# Designing a minibinder for a Microbacterium macro domain protein

The target is a macro domain-containing protein from Microbacterium.

Target sequence: LLRVPADAIVNPWNRNYMPRWLRPGGISGQLQAATGPGPWDELASHGLLQLGEAVVTSAGQLTTARSLIHVAGLNLLWRASPRSVALSVHSAVEAAVAHRFATITMPLIGAGHGHLSADASRSTIHAALGELRHVPLPQPLAVCIVELPAAAA

Starting binder sequence: MSKSDKKFIKKVKKMLKQLKKKGKKNPKALDYLKMMEKSLSEKDFDKIEKILEKMLKELPKDIDFDFIFDGDFFDDD

Predicted starting complex, target first:
Amino acid sequence: LLRVPADAIVNPWNRNYMPRWLRPGGISGQLQAATGPGPWDELASHGLLQLGEAVVTSAGQLTTARSLIHVAGLNLLWRASPRSVALSVHSAVEAAVAHRFATITMPLIGAGHGHLSADASRSTIHAALGELRHVPLPQPLAVCIVELPAAAA
Amino acid sequence: MSKSDKKFIKKVKKMLKQLKKKGKKNPKALDYLKMMEKSLSEKDFDKIEKILEKMLKELPKDIDFDFIFDGDFFDDD
Repeated sequence: LLRVPADAIVNPWNRNYMPRWLRPGGISGQLQAATGPGPWDELASHGLLQLGEAVVTSAGQLTTARSLIHVAGLNLLWRASPRSVALSVHSAVEAAVAHRFATITMPLIGAGHGHLSADASRSTIHAALGELRHVPLPQPLAVCIVELPAAAA
Repeated sequence: MSKSDKKFIKKVKKMLKQLKKKGKKNPKALDYLKMMEKSLSEKDFDKIEKILEKMLKELPKDIDFDFIFDGDFFDDD
């Protein structure tokens, strides 16, 4: 995910609630290590998010993208659902359109910490993108779904 | 019920146990805890999440929620 150049990378996030002693793991942890704290300070200023809401931040020190699109795919119990994944995909695309991004990359939202299977997440993402293909966009948008190897998860 | 669902239920039970310990002197926290325990017995996790949201908005000054979660709650396994 982090090595794929794009205008933005989708961060599979929660409703913006983390205990102060807990560092993000998985993809969010890898992003934080690569970006440094700046994007996460920006994200923190938004407070509690609605389920499926997207927040755009800078990419900090990460050089393969200009921005991060943080999506609240996990509820306050850190659980995902097909509904939260679909909402997140729709919000990520809307944010990309509003920022005039030509390319975005995203992982399987809700897989891992969200307790959603990779198959369920993949199917939901593809279905949501399929619905969005019927919506006229002001310019082309390329969405690249990048999956982590099962051993890395 | 899957292994993931059983682990999730166990994590929620641990969260409620910690909340009970930290909020036992706060009448509003005890009311919310009672509602969340009932919702857990019904396996209504959406309702638990909504009640937790109300607690975060109404009671952050009274209860430090940083102490009701442990590392296992956020484990993806």

All structures and effects on binding here are a prediction model's presumably sensible guesses, not measurements.

## Step 1: p.Phe67Ala and p.Asp76Asn

What happens when the binder's tail loop gives up an aromatic ring and a negative charge? Predicted affinity rises, and this variant becomes the incumbent, the design to build on and beat.

Position 67 has no steady target contact before or after, and Asn76 loses the aspartate's packing against target His113. Elsewhere, binder Phe69 gains contact with target Trp78, and binder Phe74 with target Trp21. The tail may settle better overall, but neither swap's own contacts explain the gain.

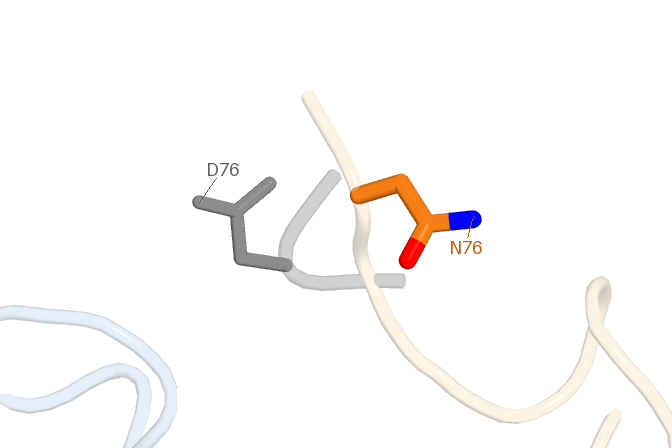
The p.Asp76Asn site, with the old binder laid onto the new pose, the old side chain gray and the new one orange; target residues, blue in close-ups, are too distant to appear. Only one of the repeated predictions is pictured each time, with dashes for its possible hydrogen bonds; some don't hold up in repeat predictions, and the text doesn't count them.

## Step 2: p.Glu53Arg and p.Phe74Leu

How does a charge reversal in helix 3 fare alongside a smaller hydrophobic residue in the tail? Computed binding goes down sharply, and the incumbent stays.

Binder Glu53 forms a salt bridge with target Arg15, while Phe74 rests against the target's Pro19, Trp21, Leu22 and Trp78. The variant cannot be placed reliably, so repulsion between arginines and a poorly covered hydrophobic patch are only plausible explanations.

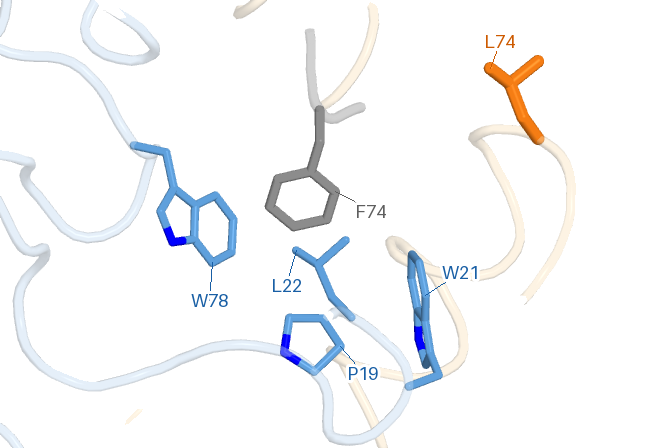
The p.Phe74Leu swap, laid onto the earlier pose, beside target Pro19, Trp21, Leu22 and Trp78.

## Step 3: p.Glu49Asp and p.Asp66Gly

What if an acid in helix 3 is shortened and one in the tail is removed? Predicted binding is much weaker, so neither swap is kept.

In the incumbent, Glu49 pairs with target Arg15 and hydrogen-bonds to the target's Leu76 backbone. Binder Asp66 engages both the charge and the backbone of target Arg20. Glycine has no side chain for that job and may loosen the tail, though the variant yields no trustworthy pose to check.

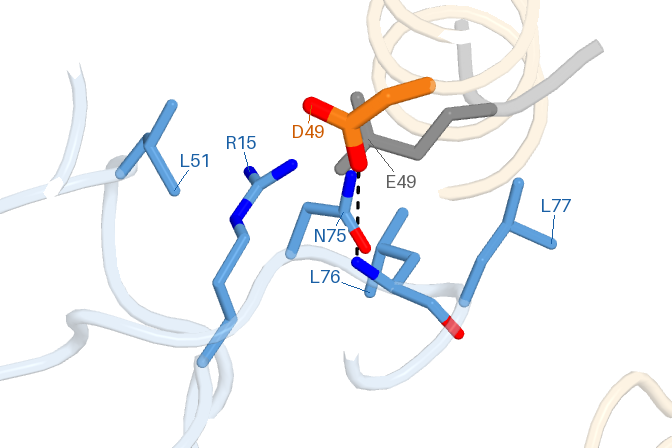
The p.Glu49Asp swap among target Arg15, Asn75, Leu76 and Leu77.

## Step 4: p.Lys57Leu and p.Phe69Tyr

What comes of a leucine in helix 3 and an added hydroxyl in the tail? Predicted affinity increases, and both swaps join the incumbent.

Binder Lys57 only grazes target Leu48, whereas leucine packs against it, a natural pairing of nonpolar side chains. Binder Tyr69 keeps the ring's contacts with target Tyr17, Pro19 and Trp78 and adds a hydrogen bond to the target's Leu76 backbone. Either change could account for the gain.

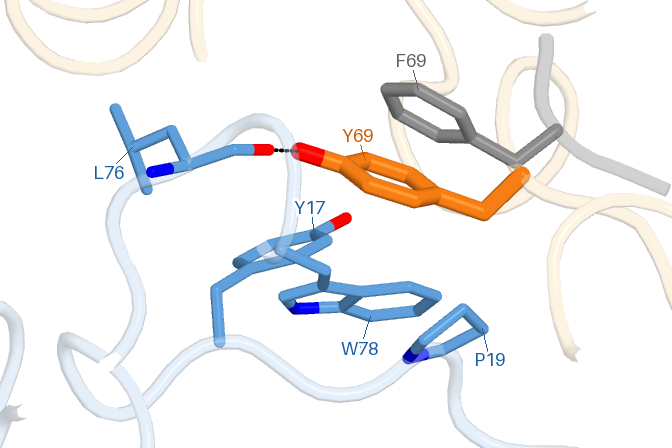
The p.Phe69Tyr swap with target Tyr17, Pro19, Leu76 and Trp78.

## Step 5: p.Glu49Asp and p.Glu53Ala

Does it matter if one helix 3 glutamate shortens and another becomes alanine? Computed binding is about level, and the incumbent holds.

Binder Asp49 retains the salt bridge to target Arg15 and the backbone hydrogen bond, but stops packing against target Leu76 and Leu77. Ala53 gives up the binder's other bridge to that arginine. The swaps may each matter little, or their effects may cancel.

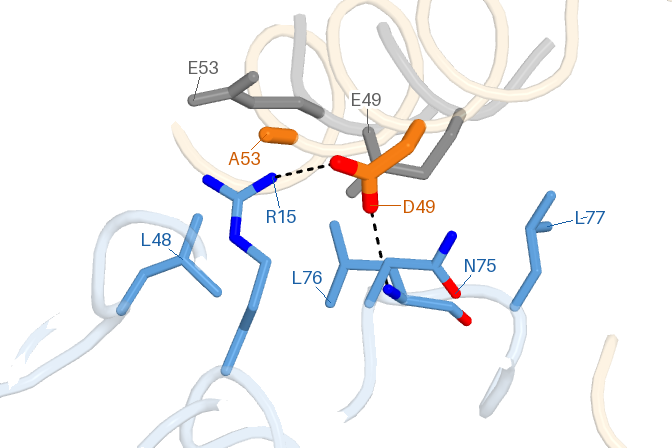
The p.Glu49Asp and p.Glu53Ala swaps near target Arg15, Leu48, Leu76 and Leu77.

## Step 6: p.Lys11Phe and p.Met15Gln

How does helix 1 respond to a new ring and a new amide? The pair is predicted to diminish binding and is dropped.

Binder Lys11 just brushes target His115, and Phe11 finds no lasting partner. Binder Met15 lies against target Leu77, a contact Gln15 loses, perhaps because a polar amide is a poor match for leucine.

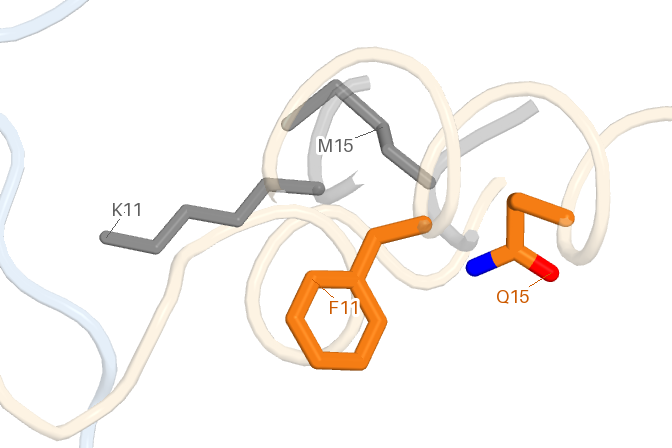
The p.Met15Gln and p.Lys11Phe swaps, with the old binder laid onto the new pose and no target residue close enough to draw.

## Step 7: p.Tyr69Phe and p.Phe74Trp

What if the tail sheds its hydroxyl and enlarges another ring? Predicted affinity falls, leaving the incumbent in place.

Binder Phe69 loses the hydrogen bond to target Leu76 and the packing against target Trp78. Binder Trp74 picks up the target's Pro19 but leaves its Met18 and His113. The missing bond is a plausible cost, though the bulkier ring could contribute.

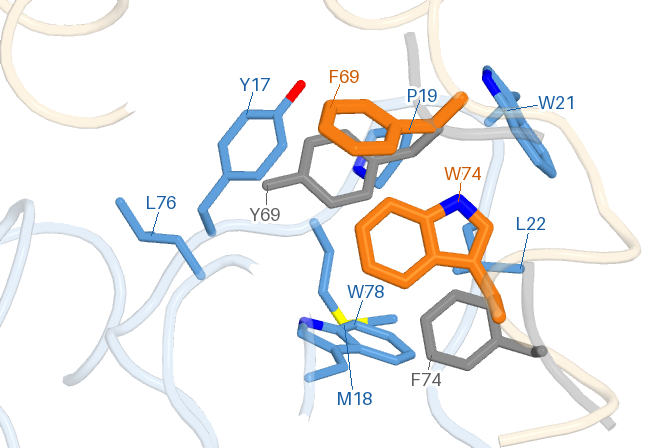
The p.Phe74Trp and p.Tyr69Phe swaps with target Met18, Pro19, Leu76 and Trp78.

## Step 8: p.Met15Phe and p.Tyr69Phe

What does phenylalanine do at these helix 1 and tail positions? Computed binding goes down steeply, and the variant is discarded.

Binder Phe69 keeps the ring contacts but again lacks the bond to target Leu76. Phe15 loses methionine's contact with target Leu77, as glutamine does. Being hydrophobic is apparently not enough there, and methionine's flexibility may matter too.

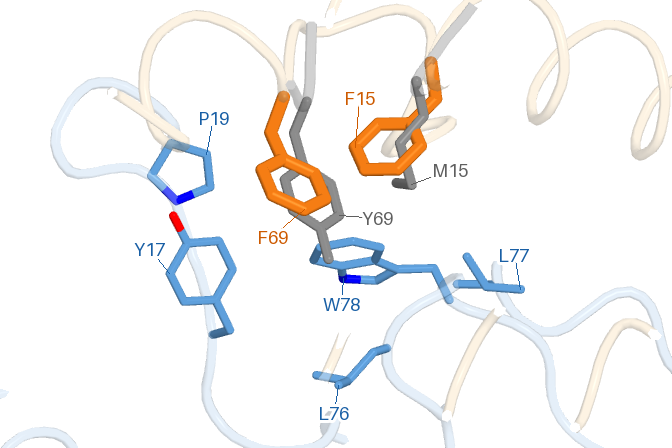
The p.Tyr69Phe and p.Met15Phe swaps beside target Tyr17, Leu76, Leu77 and Trp78.

## Step 9: p.Ile48Val and p.Tyr69Arg

How about a smaller branched residue in helix 3 and a positive charge in the tail? Predicted binding is weaker, so the incumbent remains.

The pose shifts, and binder Val48 packs against target Leu77, which isoleucine only skims. Arg69, however, holds none of tyrosine's contacts. A charged, flexible chain probably suits the rings of target Tyr17, Pro19 and Trp78 less well.

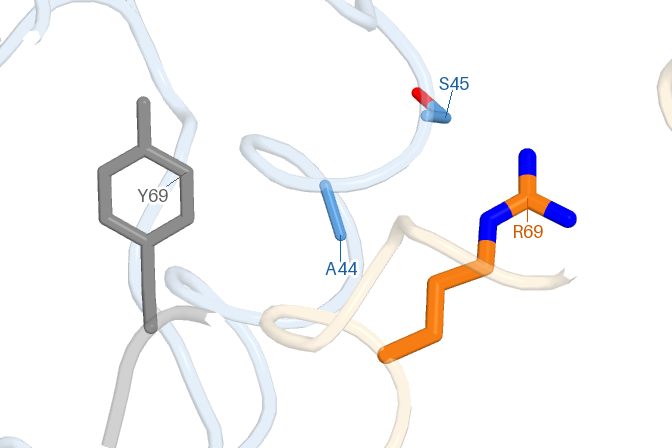
The p.Tyr69Arg swap near target Ala44 and Ser45, with the old binder laid onto the new pose.

## Step 10: p.Glu53Asp and p.Phe74Trp

What follows from a shorter acid in helix 3 and a larger ring in the tail? Predicted affinity decreases markedly, and both swaps are left behind.

Binder Asp53 still bridges to target Arg15 and adds packing against target Leu76. Binder Trp74 trades the target's His113 for its Pro19 and Trp21. These contacts look reasonable and do not explain the loss.

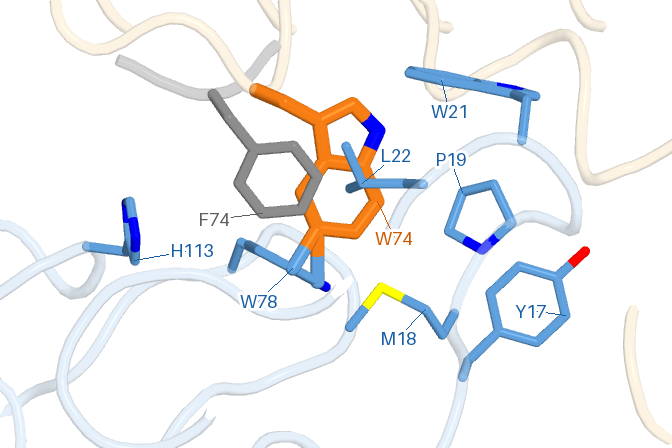
The p.Phe74Trp swap among target Pro19, Trp21, Leu22, Trp78 and His113.

## Step 11: p.Asp66Trp and p.Phe74Leu

What if the tail gains an aromatic residue at one site and loses one at another? Computed binding goes down, and nothing carries forward.

Binder Trp66 spreads across target Asn16 through Pro19 but gives up aspartate's hydrogen bonds to target Tyr17 and Arg20. Binder Leu74 no longer reaches target Trp78 or His113, and Tyr69 loses its bond to the target backbone. The added packing seems a poor trade for these losses.

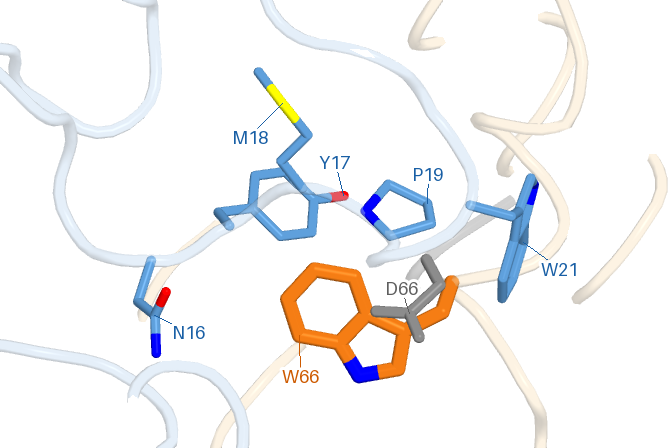
The p.Asp66Trp swap by target Asn16, Tyr17, Met18 and Pro19, with the old binder laid onto the new pose.

## Step 12: p.Glu49Tyr and p.Leu56Tyr

How do two tyrosines fare on helix 3? They are predicted to diminish binding greatly and are not adopted.

Binder Glu49 pairs with target Arg15, and binder Leu56 nestles against target Tyr17 and Leu76. The swaps remove a charge and add bulk where space may be tight, but the variant's placement is too uncertain to confirm either cause.

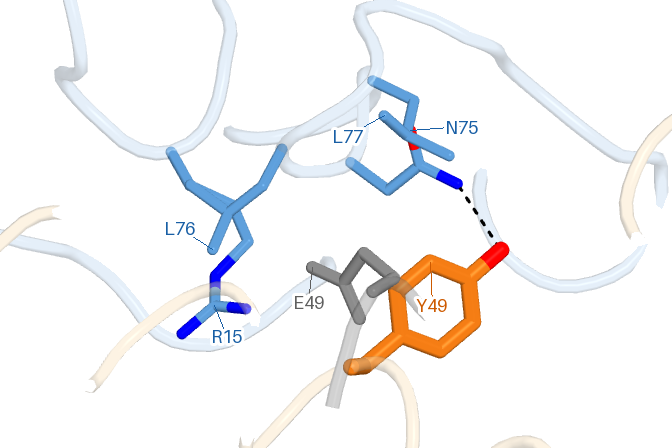
The p.Glu49Tyr swap with target Arg15, Asn75, Leu76 and Leu77.

## Step 13: p.Asp66Thr and p.Tyr69Leu

What do threonine and leucine bring to the tail? Predicted affinity falls a long way, and the incumbent stands.

Binder Thr66 hardly meets target Tyr17 and makes none of aspartate's hydrogen bonds. Binder Leu69 keeps target Tyr17 and Trp78 but loses target Pro19 and the bond to the target backbone. Removing both polar anchors probably leaves the tail poorly secured.

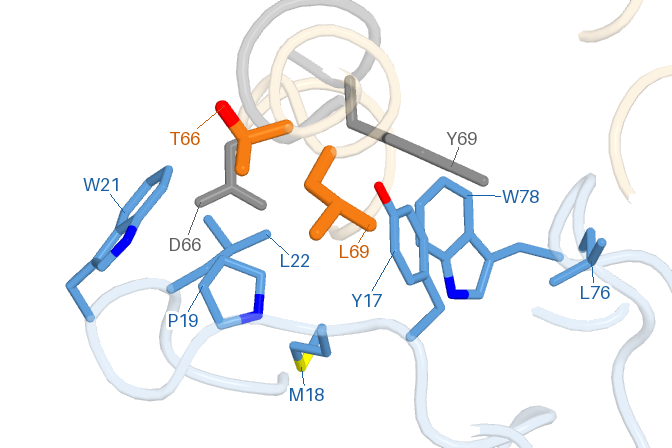
The p.Tyr69Leu and p.Asp66Thr swaps near target Tyr17, Pro19, Leu76 and Trp78.

## Step 14: p.Tyr69Trp and p.Phe74Leu

What happens when one tail aromatic grows and another becomes leucine? Predicted binding is far weaker, so the pair is set aside.

Despite its size, binder Trp69 loses target Trp78 as well as the bond to target Leu76. Binder Leu74 lets go of target Met18 and His113. Binder Asp66 also loses hydrogen bonds, suggesting that the disturbance spreads along the tail.

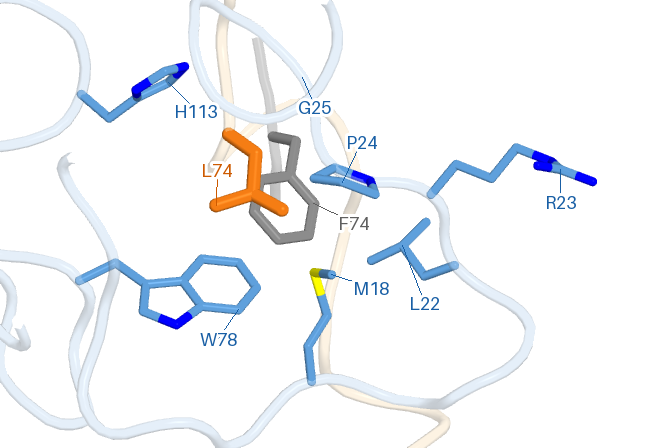
The p.Phe74Leu swap by target Met18, Leu22, Trp78 and His113, with the old binder laid onto the new pose.

## Step 15: p.Tyr69Phe and p.Phe73Ala

What is the effect of trimming a hydroxyl and a whole ring from the tail? Predicted affinity decreases sharply, and the incumbent is unchanged.

Binder Phe69 touches more of the target but cannot hydrogen-bond through its side chain. Binder Phe73 covers target Leu77 and Trp78, whereas alanine makes only glancing contact. The lost bond and the lost hydrophobic cover may both count.

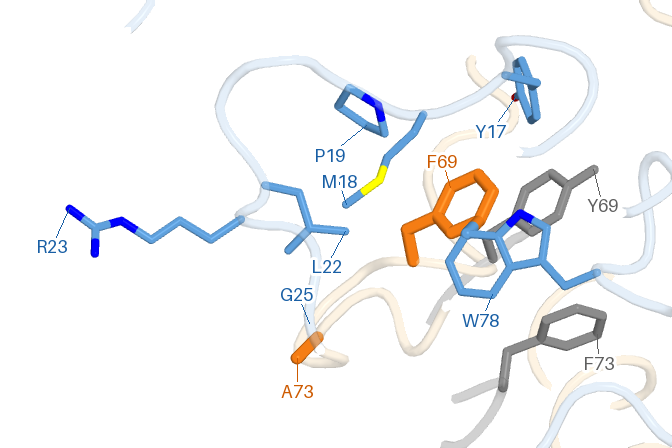
The p.Tyr69Phe and p.Phe73Ala swaps with target Tyr17, Pro19, Arg23, Gly25 and Trp78.

## Step 16: p.Phe8Leu and p.Glu49Asp

What if helices 1 and 3 each take a smaller side chain? The pair is predicted to boost binding greatly, making this the new incumbent.

Binder Leu8 keeps phenylalanine's contacts with target Leu77 and Arg79. Asp49 packs less than glutamate but preserves the links to target Arg15 and the target's Leu76 backbone. Binder Val12 and Phe45 now meet target Leu77 too, although binder Lys11 sits near the like-charged target Arg79.

Smaller side chains may let the helices close around target Leu77. Neither swap is tested alone, so the credit cannot be divided.

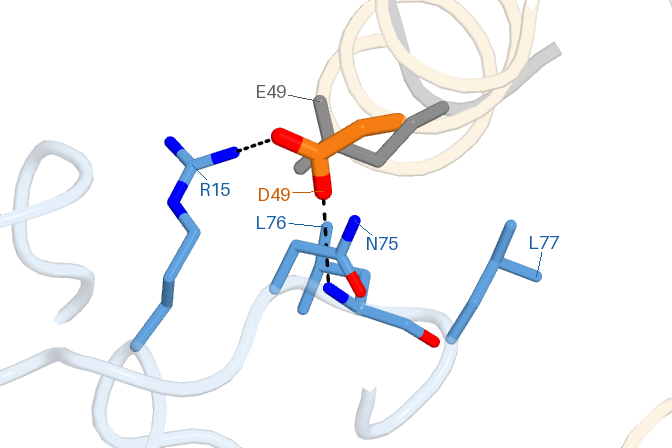
The p.Glu49Asp swap beside target Arg15, Asn75, Leu76 and Leu77.

## Step 17: p.Lys47Ser and p.Glu53Ala

How does helix 3 do with two fewer charged residues? Computed binding goes down substantially, and neither swap stays.

Binder position 47 has no steady target contact either way. Ala53 loses glutamate's salt bridge to target Arg15 and only grazes target Leu48, making it the likelier cause. In step 5, a benefit from p.Glu49Asp may have masked that cost.

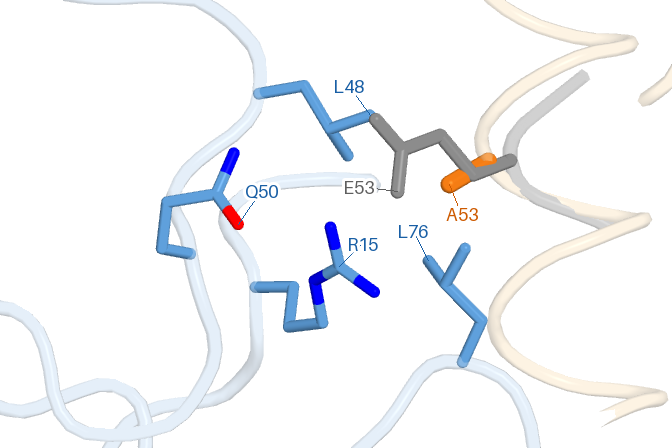
The p.Glu53Ala swap with target Arg15, Leu48, Gln50 and Leu76.

## Step 18: p.Ser4Asp and p.Glu53Ala

What if helix 1 gains an acid while helix 3 loses one? Predicted affinity falls steeply, and the incumbent is retained.

Where serine makes only faint contact, binder Asp4 forms a salt bridge with target Arg79 and a hydrogen bond with target His115. Yet the bridge from position 53 is gone again, and, as in step 17, binder Leu8 leaves target Leu77 and binder Tyr69 leaves target Trp78. The new bridge apparently cannot compensate.

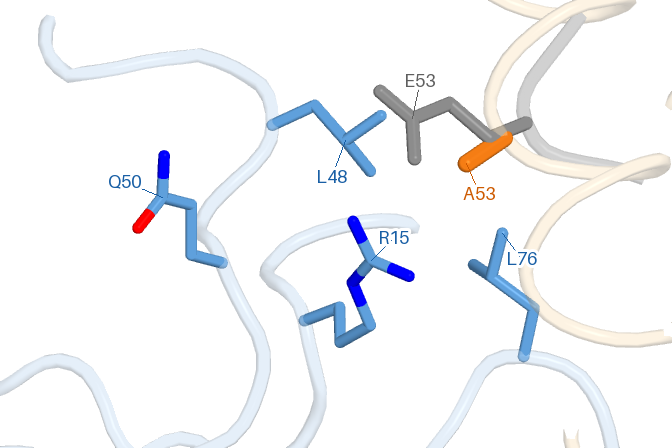
The p.Glu53Ala swap near target Arg15, Leu48, Gln50 and Leu76.

## The final design

The best design comes from step 16, with predicted binding far stronger than at the start. It carries p.Phe8Leu, p.Glu49Asp, p.Lys57Leu, p.Phe67Ala, p.Phe69Tyr and p.Asp76Asn.

Final binder sequence: MSKSDKKLIKKVKKMLKQLKKKGKKNPKALDYLKMMEKSLSEKDFDKIDKILEKMLLELPKDIDFDAIYDGDFFDND

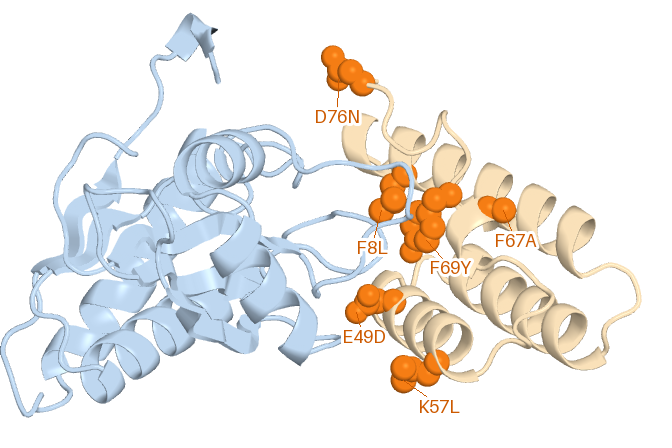
The whole final complex, with the target pale blue, the binder pale orange and side chains that differ from the start as orange spheres.

## What this target wants from a binder

The site is made of loops that offer hydrophobic patches, arginines and free backbone groups. Because the swaps come in pairs, preferences at single positions are inferences.

On the binder's helices, the predictions favor nonpolar side chains around target Leu77, supplied by Leu8, Val12, Met15, Phe45, Ile48 and Leu52. They also favor two acids facing target Arg15: a short aspartate at 49 and a longer glutamate at 53.

In the binder's tail, they favor Asp66 for polar bonds to target Tyr17 and Arg20, and Tyr69, whose ring packs while its hydroxyl reaches the target's Leu76 backbone. Phenylalanines at 73 and 74 cover the target's Leu77, Pro19, Leu22 and Trp78.

The predictions argue against stripping the binder's polar anchors, replacing Met15 with glutamine or phenylalanine, resizing Phe74, or putting tyrosines at both 49 and 56. Extra contacts alone are a poor guide, since several variants gain them while predicted affinity falls.